The target is an acyl carrier protein from Eubacteriales.

Target sequence: MFEAIKRILVEDMQVKPEDVTLEAELVNDLGINSLELADLILMCEEKFGIEIKDEDIHKFITVGDVVTYLTEQGVSLDSIKD

Starting antibody Fv, numbered sequentially along each chain: VH: EVQLVESGGGLVQPGRSLKLSCLASGSTSRIKLMKWIRQAPGKGLEWVASIRRRRSRAYYADTVKGRFTISRDNARNTLYLQMTSLRSEDTALYYCAAYELLRNKELREFWGPGTVVTVSS VL: EIVLTQSPTTMAASPGEKVTLNCLASSSVIDLTWYQQKSGASPKLWIYGTSNLASGVPNRFSGSGSGTSYSLAISSMEAEDVATYYCLHSQGLFPGTFGAGTKLELK

The two are predicted to dock like this:
Amino acid sequence: MFEAIKRILVEDMQVKPEDVTLEAELVNDLGINSLELADLILMCEEKFGIEIKDEDIHKFITVGDVVTYLTEQGVSLDSIKD
Amino acid sequence: EVQLVESGGGLVQPGRSLKLSCLASGSTSRIKLMKWIRQAPGKGLEWVASIRRRRSRAYYADTVKGRFTISRDNARNTLYLQMTSLRSEDTALYYCAAYELLRNKELREFWGPGTVVTVSS
Amino acid sequence: EIVLTQSPTTMAASPGEKVTLNCLASSSVIDLTWYQQKSGASPKLWIYGTSNLASGVPNRFSGSGSGTSYSLAISSMEAEDVATYYCLHSQGLFPGTFGAGTKLELK
């Protein structure tokens, strides 16, 4: 799951690979603004076939928060292999 | 550079339908999201709908949900807004806009000149 | 739904004056976007991510704020800065909301 999220951040959001850690804050450490955060959420919904609730968006402070949320939604790595 | 040109506006009666188009030209490969924004005469800006370039999932303002449908034809570089059950409150200048994120994380946004929709009996 | 309240509704400034436009959100947002619209023209992206100037925006413009309180400032008013300025947030999976705008006029 972490590697899948890292790939999105690097390839689609122009984040440096060396900056992506579970502890990295999306906004403060990776420089993702609100427009980019919204786009990241949409890419996650699309890639993993899930719906992320609007009320859960502010829980996404670190990369680890995203990984934990997707894992708790039961997302399988097999579902993201295209 | 991206250029956007809207068309399809006009005078229609309440309850009728109208389809707007927005043709995108130039270097369009970096467009991530396209949207419609409207501005009633003498009023401020109102976001209407958005669609991601690569997928069909669309997003709407509550004031237009169930009446308006945003769609795109990537082969023709054209964004559409199908409007149904039009009301006098839908009278506005309708802008098309496109969002890009460049490799240096520079954000760019392009707007068309707009197309006028007048809903009047 | 997050409501953005812009103040003042209208402001006049003389050339060289410092200008500050305010945008207050009804609840905390991550950042704010600003648009400039001149009479008879399409809006332009002006400031994004609270403080990043869009391409072509003069350095006399700045953006700041956090939480619920944000501002756009002009260090020295110029005639070309006459416009209406709108703030926007885009949280909640894209029901982005514009403020009502502040009209900036030349005194």

All structures and outcomes described here come from computation, and none has been measured.

The predicted binding outcome for heavy-chain R52Y, with the starting sequence as the point of comparison, is a gain. In CDR-H2, R52 forms salt bridges with target D39 and E46 and lies against L42. The tyrosine gives up the salt bridges and rests against A38 and L42, a helical surface that plausibly suits an aromatic ring. The pose shifts: heavy-chain R54 takes over the pairing with E46, while heavy-chain K32 loses its hydrogen bond to the backbone of target D12. This mutant becomes the parent sequence.

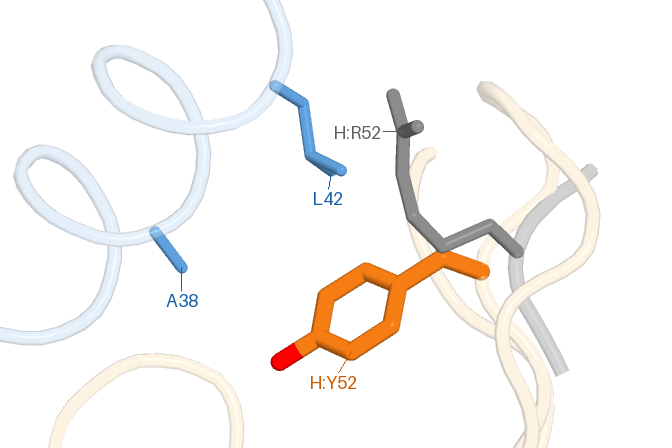
Heavy-chain R52Y near target A38 and L42, with the old binder laid onto the new pose, the old side chain gray, the new one orange and target residues blue. Each close-up shows one of several predicted models, with close polar atoms joined by dashes; some don't hold up in repeat predictions, and the text doesn't count them.

Mutant heavy-chain L107I leaves predicted binding about the same. Both side chains contact target L35 from CDR-H3. They are equal in size and differ in branching, a distinction this hydrophobic contact seems to tolerate. The parent sequence keeps L107.

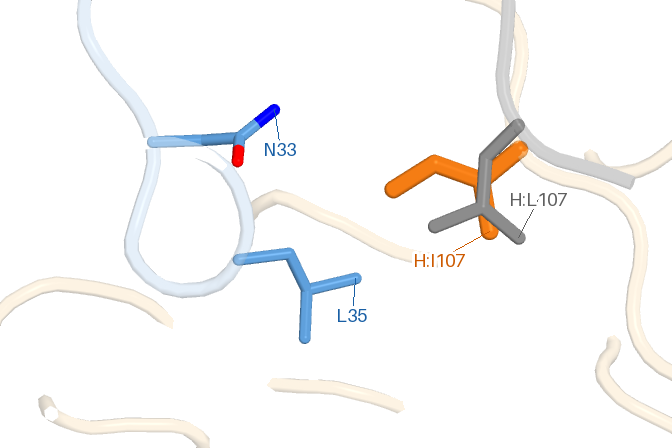
Heavy-chain L107I beside target N33 and L35.

With light-chain I30S, predicted binding worsens. The CDR-L1 isoleucine lies against target V27 and S34, whereas serine retains only V27. A small polar side chain probably covers this patch less well. Light-chain S90 gains a backbone hydrogen bond to target S34, but heavy-chain K105 loses its salt bridge with E36. I30 stays.

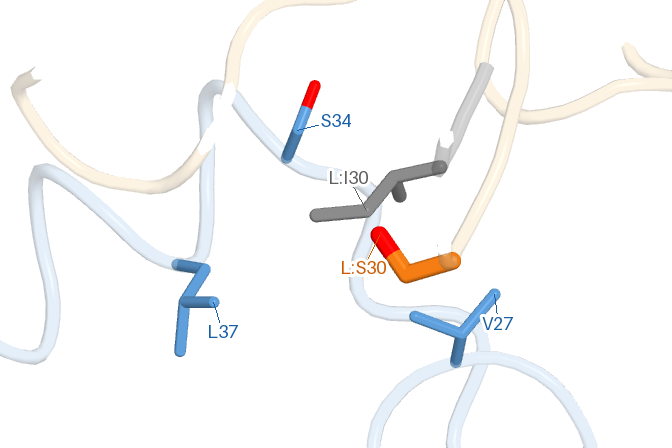
Light-chain I30S with target V27, S34 and L37.

For heavy-chain Y99E, the predicted outcome against the parent sequence is a loss. The CDR-H3 tyrosine rests against target L35, which glutamate only grazes. Beyond the lost packing, a likely cost is placing a negative charge beside a leucine on an already acidic target. The substitution is dropped.

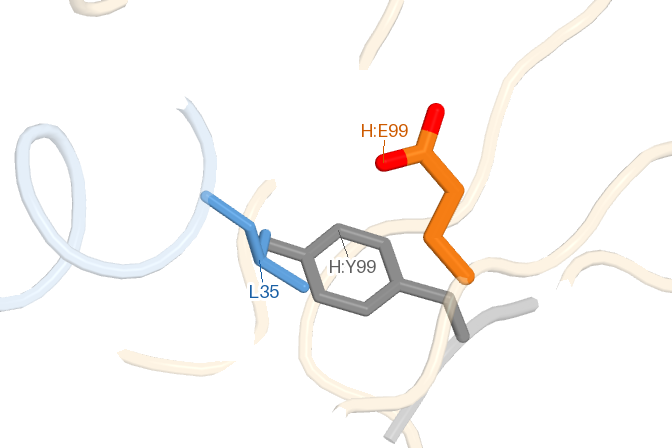
Heavy-chain Y99E next to target L35.

The mutant combining heavy-chain L101I and K105R shows greatly enhanced binding in the prediction. Within CDR-H3, I101 contacts target E36 much as the leucine does. R105 keeps the lysine's salt bridge with E36 and adds packing against Q14 and a hydrogen bond to the backbone of G31. Arginine's broad guanidinium group can serve an acid and a backbone carbonyl at once, which may explain the gain, although neither substitution is tested alone. Both enter the parent sequence.

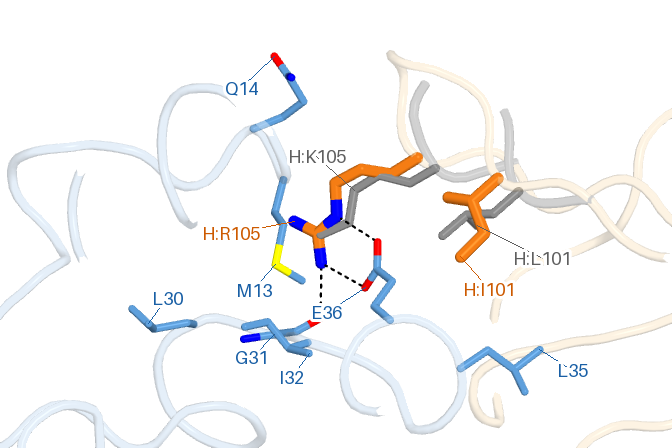
Heavy-chain L101I and K105R among target residues including Q14, G31, L35 and E36.

When heavy-chain R103P is paired with light-chain L93G, predicted binding worsens. Heavy-chain position 103, in CDR-H3, is peripheral and only brushes target Q14 after the change. In CDR-L3, however, L93 covers target A38, I41, L42 and I57, and glycine leaves this hydrophobic patch largely vacant, though light-chain F94 now reaches I57. Lost burial is a plausible cause, but the proline may also constrain its loop. Neither substitution is kept.

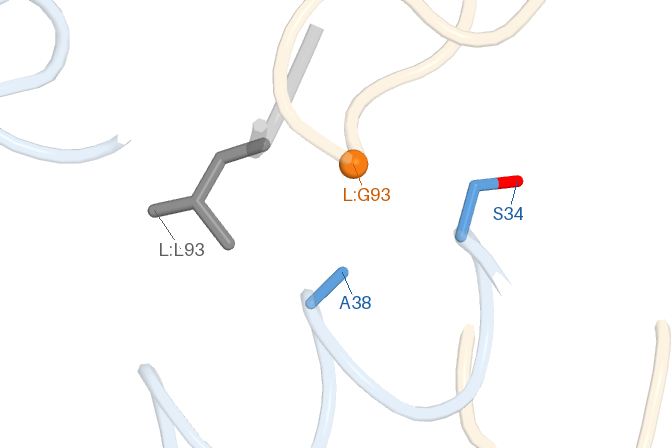
Light-chain L93G near target S34 and A38, with the old binder laid onto the new pose.

The predicted outcome for light-chain G92L is a loss relative to the parent sequence. The CDR-L3 glycine makes only glancing contact with the target, while leucine reaches L37, I57 and H58. Its neighbor, light-chain L93, loses contact with target I41. Adjacent leucines may compete for space, so that the added contacts come at the expense of fit. The parent sequence is unchanged.

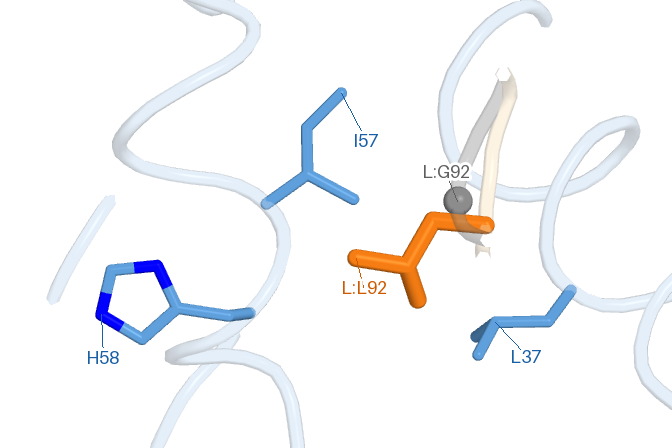
Light-chain G92L with target L37, I57 and H58.

Mutant light-chain S90D has diminished predicted binding. The CDR-L3 serine sits at the fringe of target S34 and L35, and aspartate presses against L35, where a carboxylate is probably unwelcome. Contacts also rearrange farther away: heavy-chain R57 trades its bonds with target E45 and I52 for a salt bridge with E51, and heavy-chain R55 engages I52 and D54. S90 is retained.

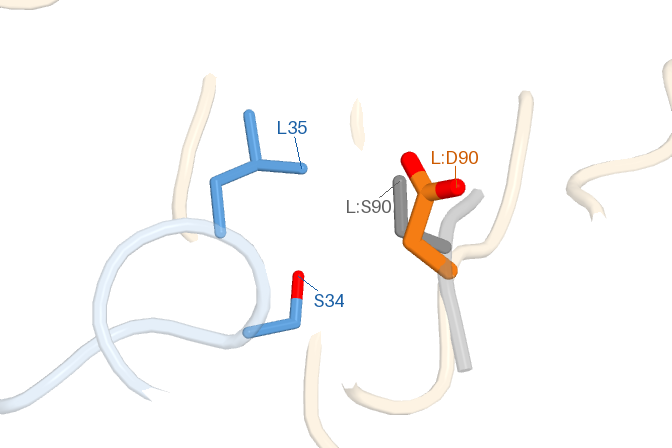
Light-chain S90D beside target S34 and L35.

With heavy-chain Y99S, light-chain G92L and light-chain L93G together, predicted binding improves. L92 now covers target A38, I41, L42 and I57, the very patch that L93 occupies in the parent sequence, while G93 makes only faint contact. In effect the leucine moves one position along CDR-L3, and the glycine may give it the room it lacks in the single G92L mutant. S99 scarcely reaches target L35, but heavy-chain K32, L33 and Y52 close around that residue, suggesting that the tyrosine's packing can be replaced.

The share due to each substitution is unknown. Still, both light-chain substitutions appear in earlier unfavorable mutants, so their value seems to depend on context. All three join the parent sequence.

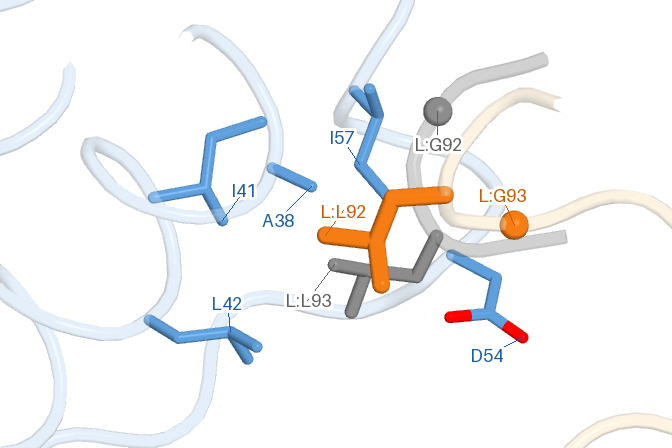
Light-chain G92L and L93G with target A38, I41, L42, D54 and I57.

For heavy-chain R54I with light-chain I30N, the predicted outcome is a loss. In CDR-H2, I54 preserves the arginine's packing against target L42, M43 and E46 but cannot form its salt bridges with D39 and E46. Light-chain N30 keeps target V27 and loses S34 and L37, echoing the serine at this position. Either the missing charge or the reduced hydrophobic cover could be responsible, and neither substitution is carried forward.

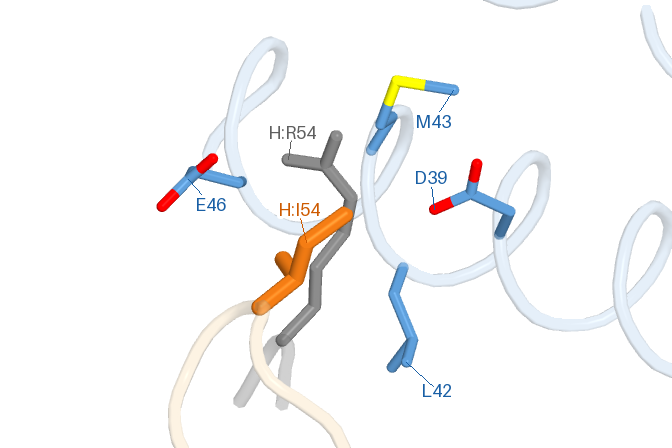
Heavy-chain R54I with target D39, L42, M43 and E46.

Mutant light-chain D31L shows diminished predicted binding. The CDR-L1 aspartate hydrogen-bonds to both the backbone and the side chain of target S34. That serine lies at the start of a helix, where exposed backbone NH groups commonly favor a carboxylate partner. Leucine touches V27, N33 and S34 but cannot replace these bonds, and heavy-chain R57 also loses its bonds with target I52 and D54. D31 stays.

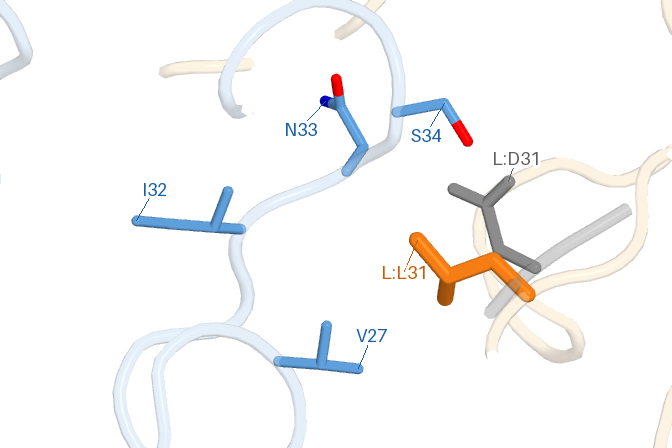
Light-chain D31L among target V27, I32, N33 and S34.

With heavy-chain L33S, R57F and Y59F, predicted binding worsens sharply. S33, in CDR-H1, nearly loses the leucine's contact with target L35. In CDR-H2, R57 lies against target L42, forms salt bridges with E45 and D54 and hydrogen-bonds to the backbone of I52, whereas phenylalanine merely skims D54. F59 lacks the hydroxyl with which tyrosine bonds to D54. The mutant thus strips both hydrophobic and polar contacts, whose separate costs cannot be assigned, and it is set aside.

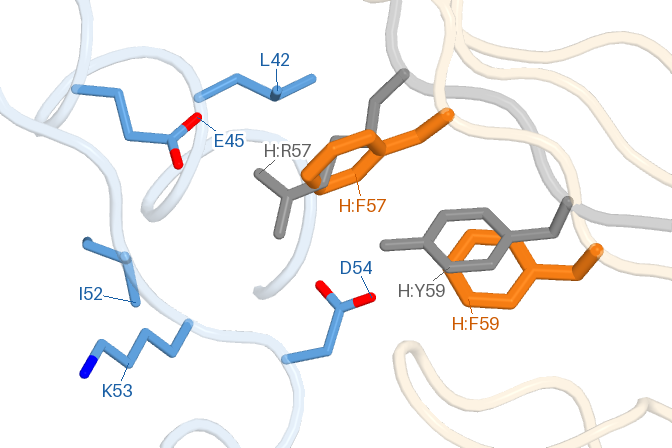
Heavy-chain R57F and Y59F near target L42, E45, I52, K53 and D54.

The predicted outcome for heavy-chain R30K with light-chain D31T is a large loss against the parent sequence. In CDR-H1, R30 only brushes target Q14, and lysine has no stable contact. Light-chain T31, although polar, loses the aspartate's hydrogen bonds to target S34. Together with D31L, this suggests a need for the carboxylate's charge or geometry, though R30K may contribute. Neither substitution is kept.

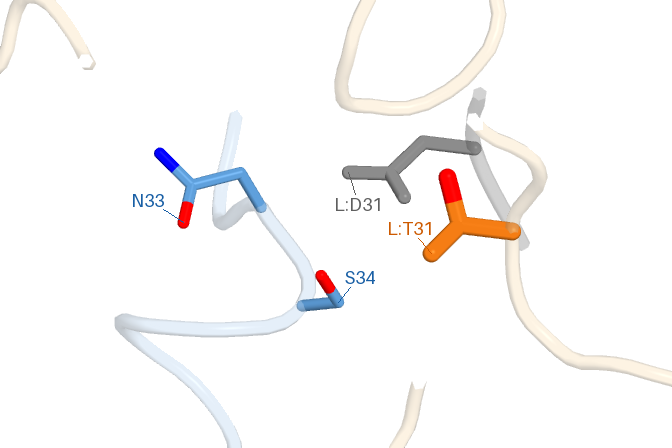
Light-chain D31T beside target N33 and S34.

The mutant carrying heavy-chain R57H, Y59W and S99G has greatly diminished predicted binding. H57 still touches target L42 and hydrogen-bonds to E45, but the salt bridges and the backbone bond to I52 disappear, as might be expected of a shorter, mostly neutral side chain. Neither W59 nor G99 holds a steady contact, and heavy-chain K32 slips off target L35. Losing the hold on target D54 is again a plausible part of the cost. The parent sequence stands.

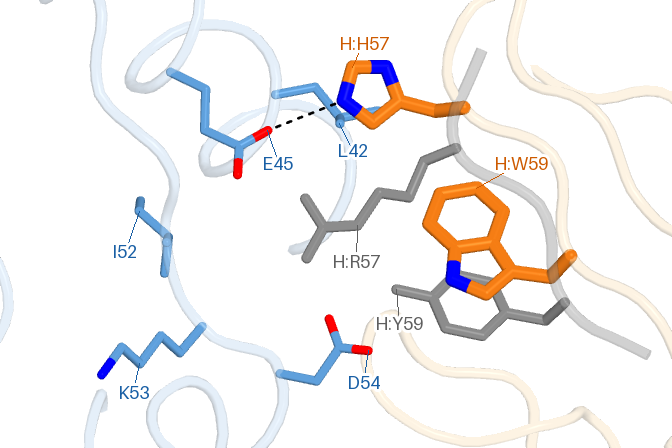
Heavy-chain R57H and Y59W with target L42, E45, I52, K53 and D54.

With heavy-chain R57Y, heavy-chain R105V and light-chain G93P, predicted binding worsens greatly. The mutant cannot be placed reliably on the target, so its contacts cannot be read. It removes the arginines that pair with target E45 and D54 on one side and E36 on the other, and it puts a rigid proline beside light-chain L92. Any of these changes could matter, and none is retained.

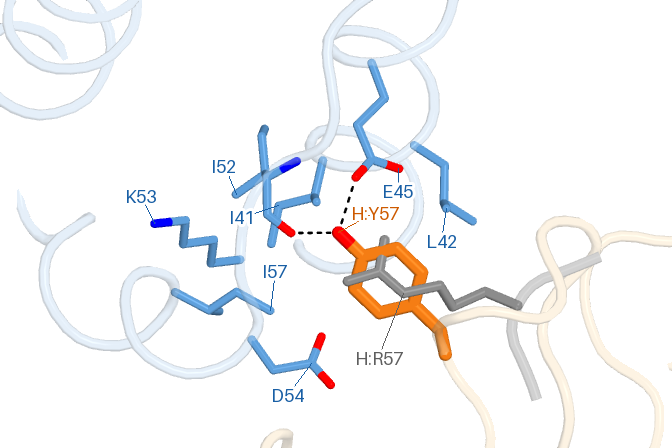
Heavy-chain R57Y in an uncertain pose near target residues including L42, E45, I52 and D54.

The best design overall carries heavy-chain R52Y, Y99S, L101I and K105R with light-chain G92L and L93G. It is predicted to bind far better than the starting antibody, and its interface is modelled with confidence.

Final sequence: VH: EVQLVESGGGLVQPGRSLKLSCLASGSTSRIKLMKWIRQAPGKGLEWVASIYRRRSRAYYADTVKGRFTISRDNARNTLYLQMTSLRSEDTALYYCAASEILRNRELREFWGPGTVVTVSS VL: EIVLTQSPTTMAASPGEKVTLNCLASSSVIDLTWYQQKSGASPKLWIYGTSNLASGVPNRFSGSGSGTSYSLAISSMEAEDVATYYCLHSQLGFPGTFGAGTKLELK

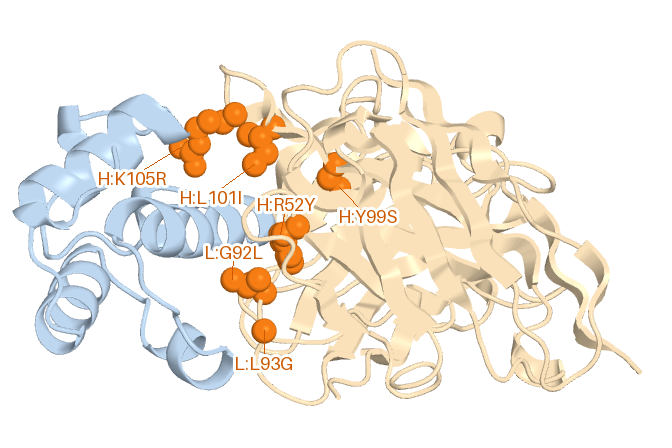
The whole final complex, with the target pale blue, the binder pale orange and side chains that differ from the start shown as orange spheres.

Against this target, the predictions favor hydrophobic cover over the helix running from L35 to L42, with positive charges around it. Heavy-chain L33, Y52, I101 and L107 surround target L35, with isoleucine also tolerated at 107. Light-chain L92, with glycine beside it, covers target A38, I41, L42 and I57, and light-chain I30 covers V27 and L37. Long basic side chains meet the target's acids: heavy-chain K32 and R54 at D39, R54 at E46, R55 and R57 at E45, R57 at D54, and R105 at E36. Hydrogen bonds from light-chain D31 to target S34 and from heavy-chain Y59 to target D54 complete the interface.

The predictions disfavor acids beside target L35, small polar residues at light-chain 30, replacement of light-chain D31, and leucines at both light-chain 92 and 93. They also lean against neutral replacements for heavy-chain R54, R57 and R105, although those are tested only in combination with other substitutions.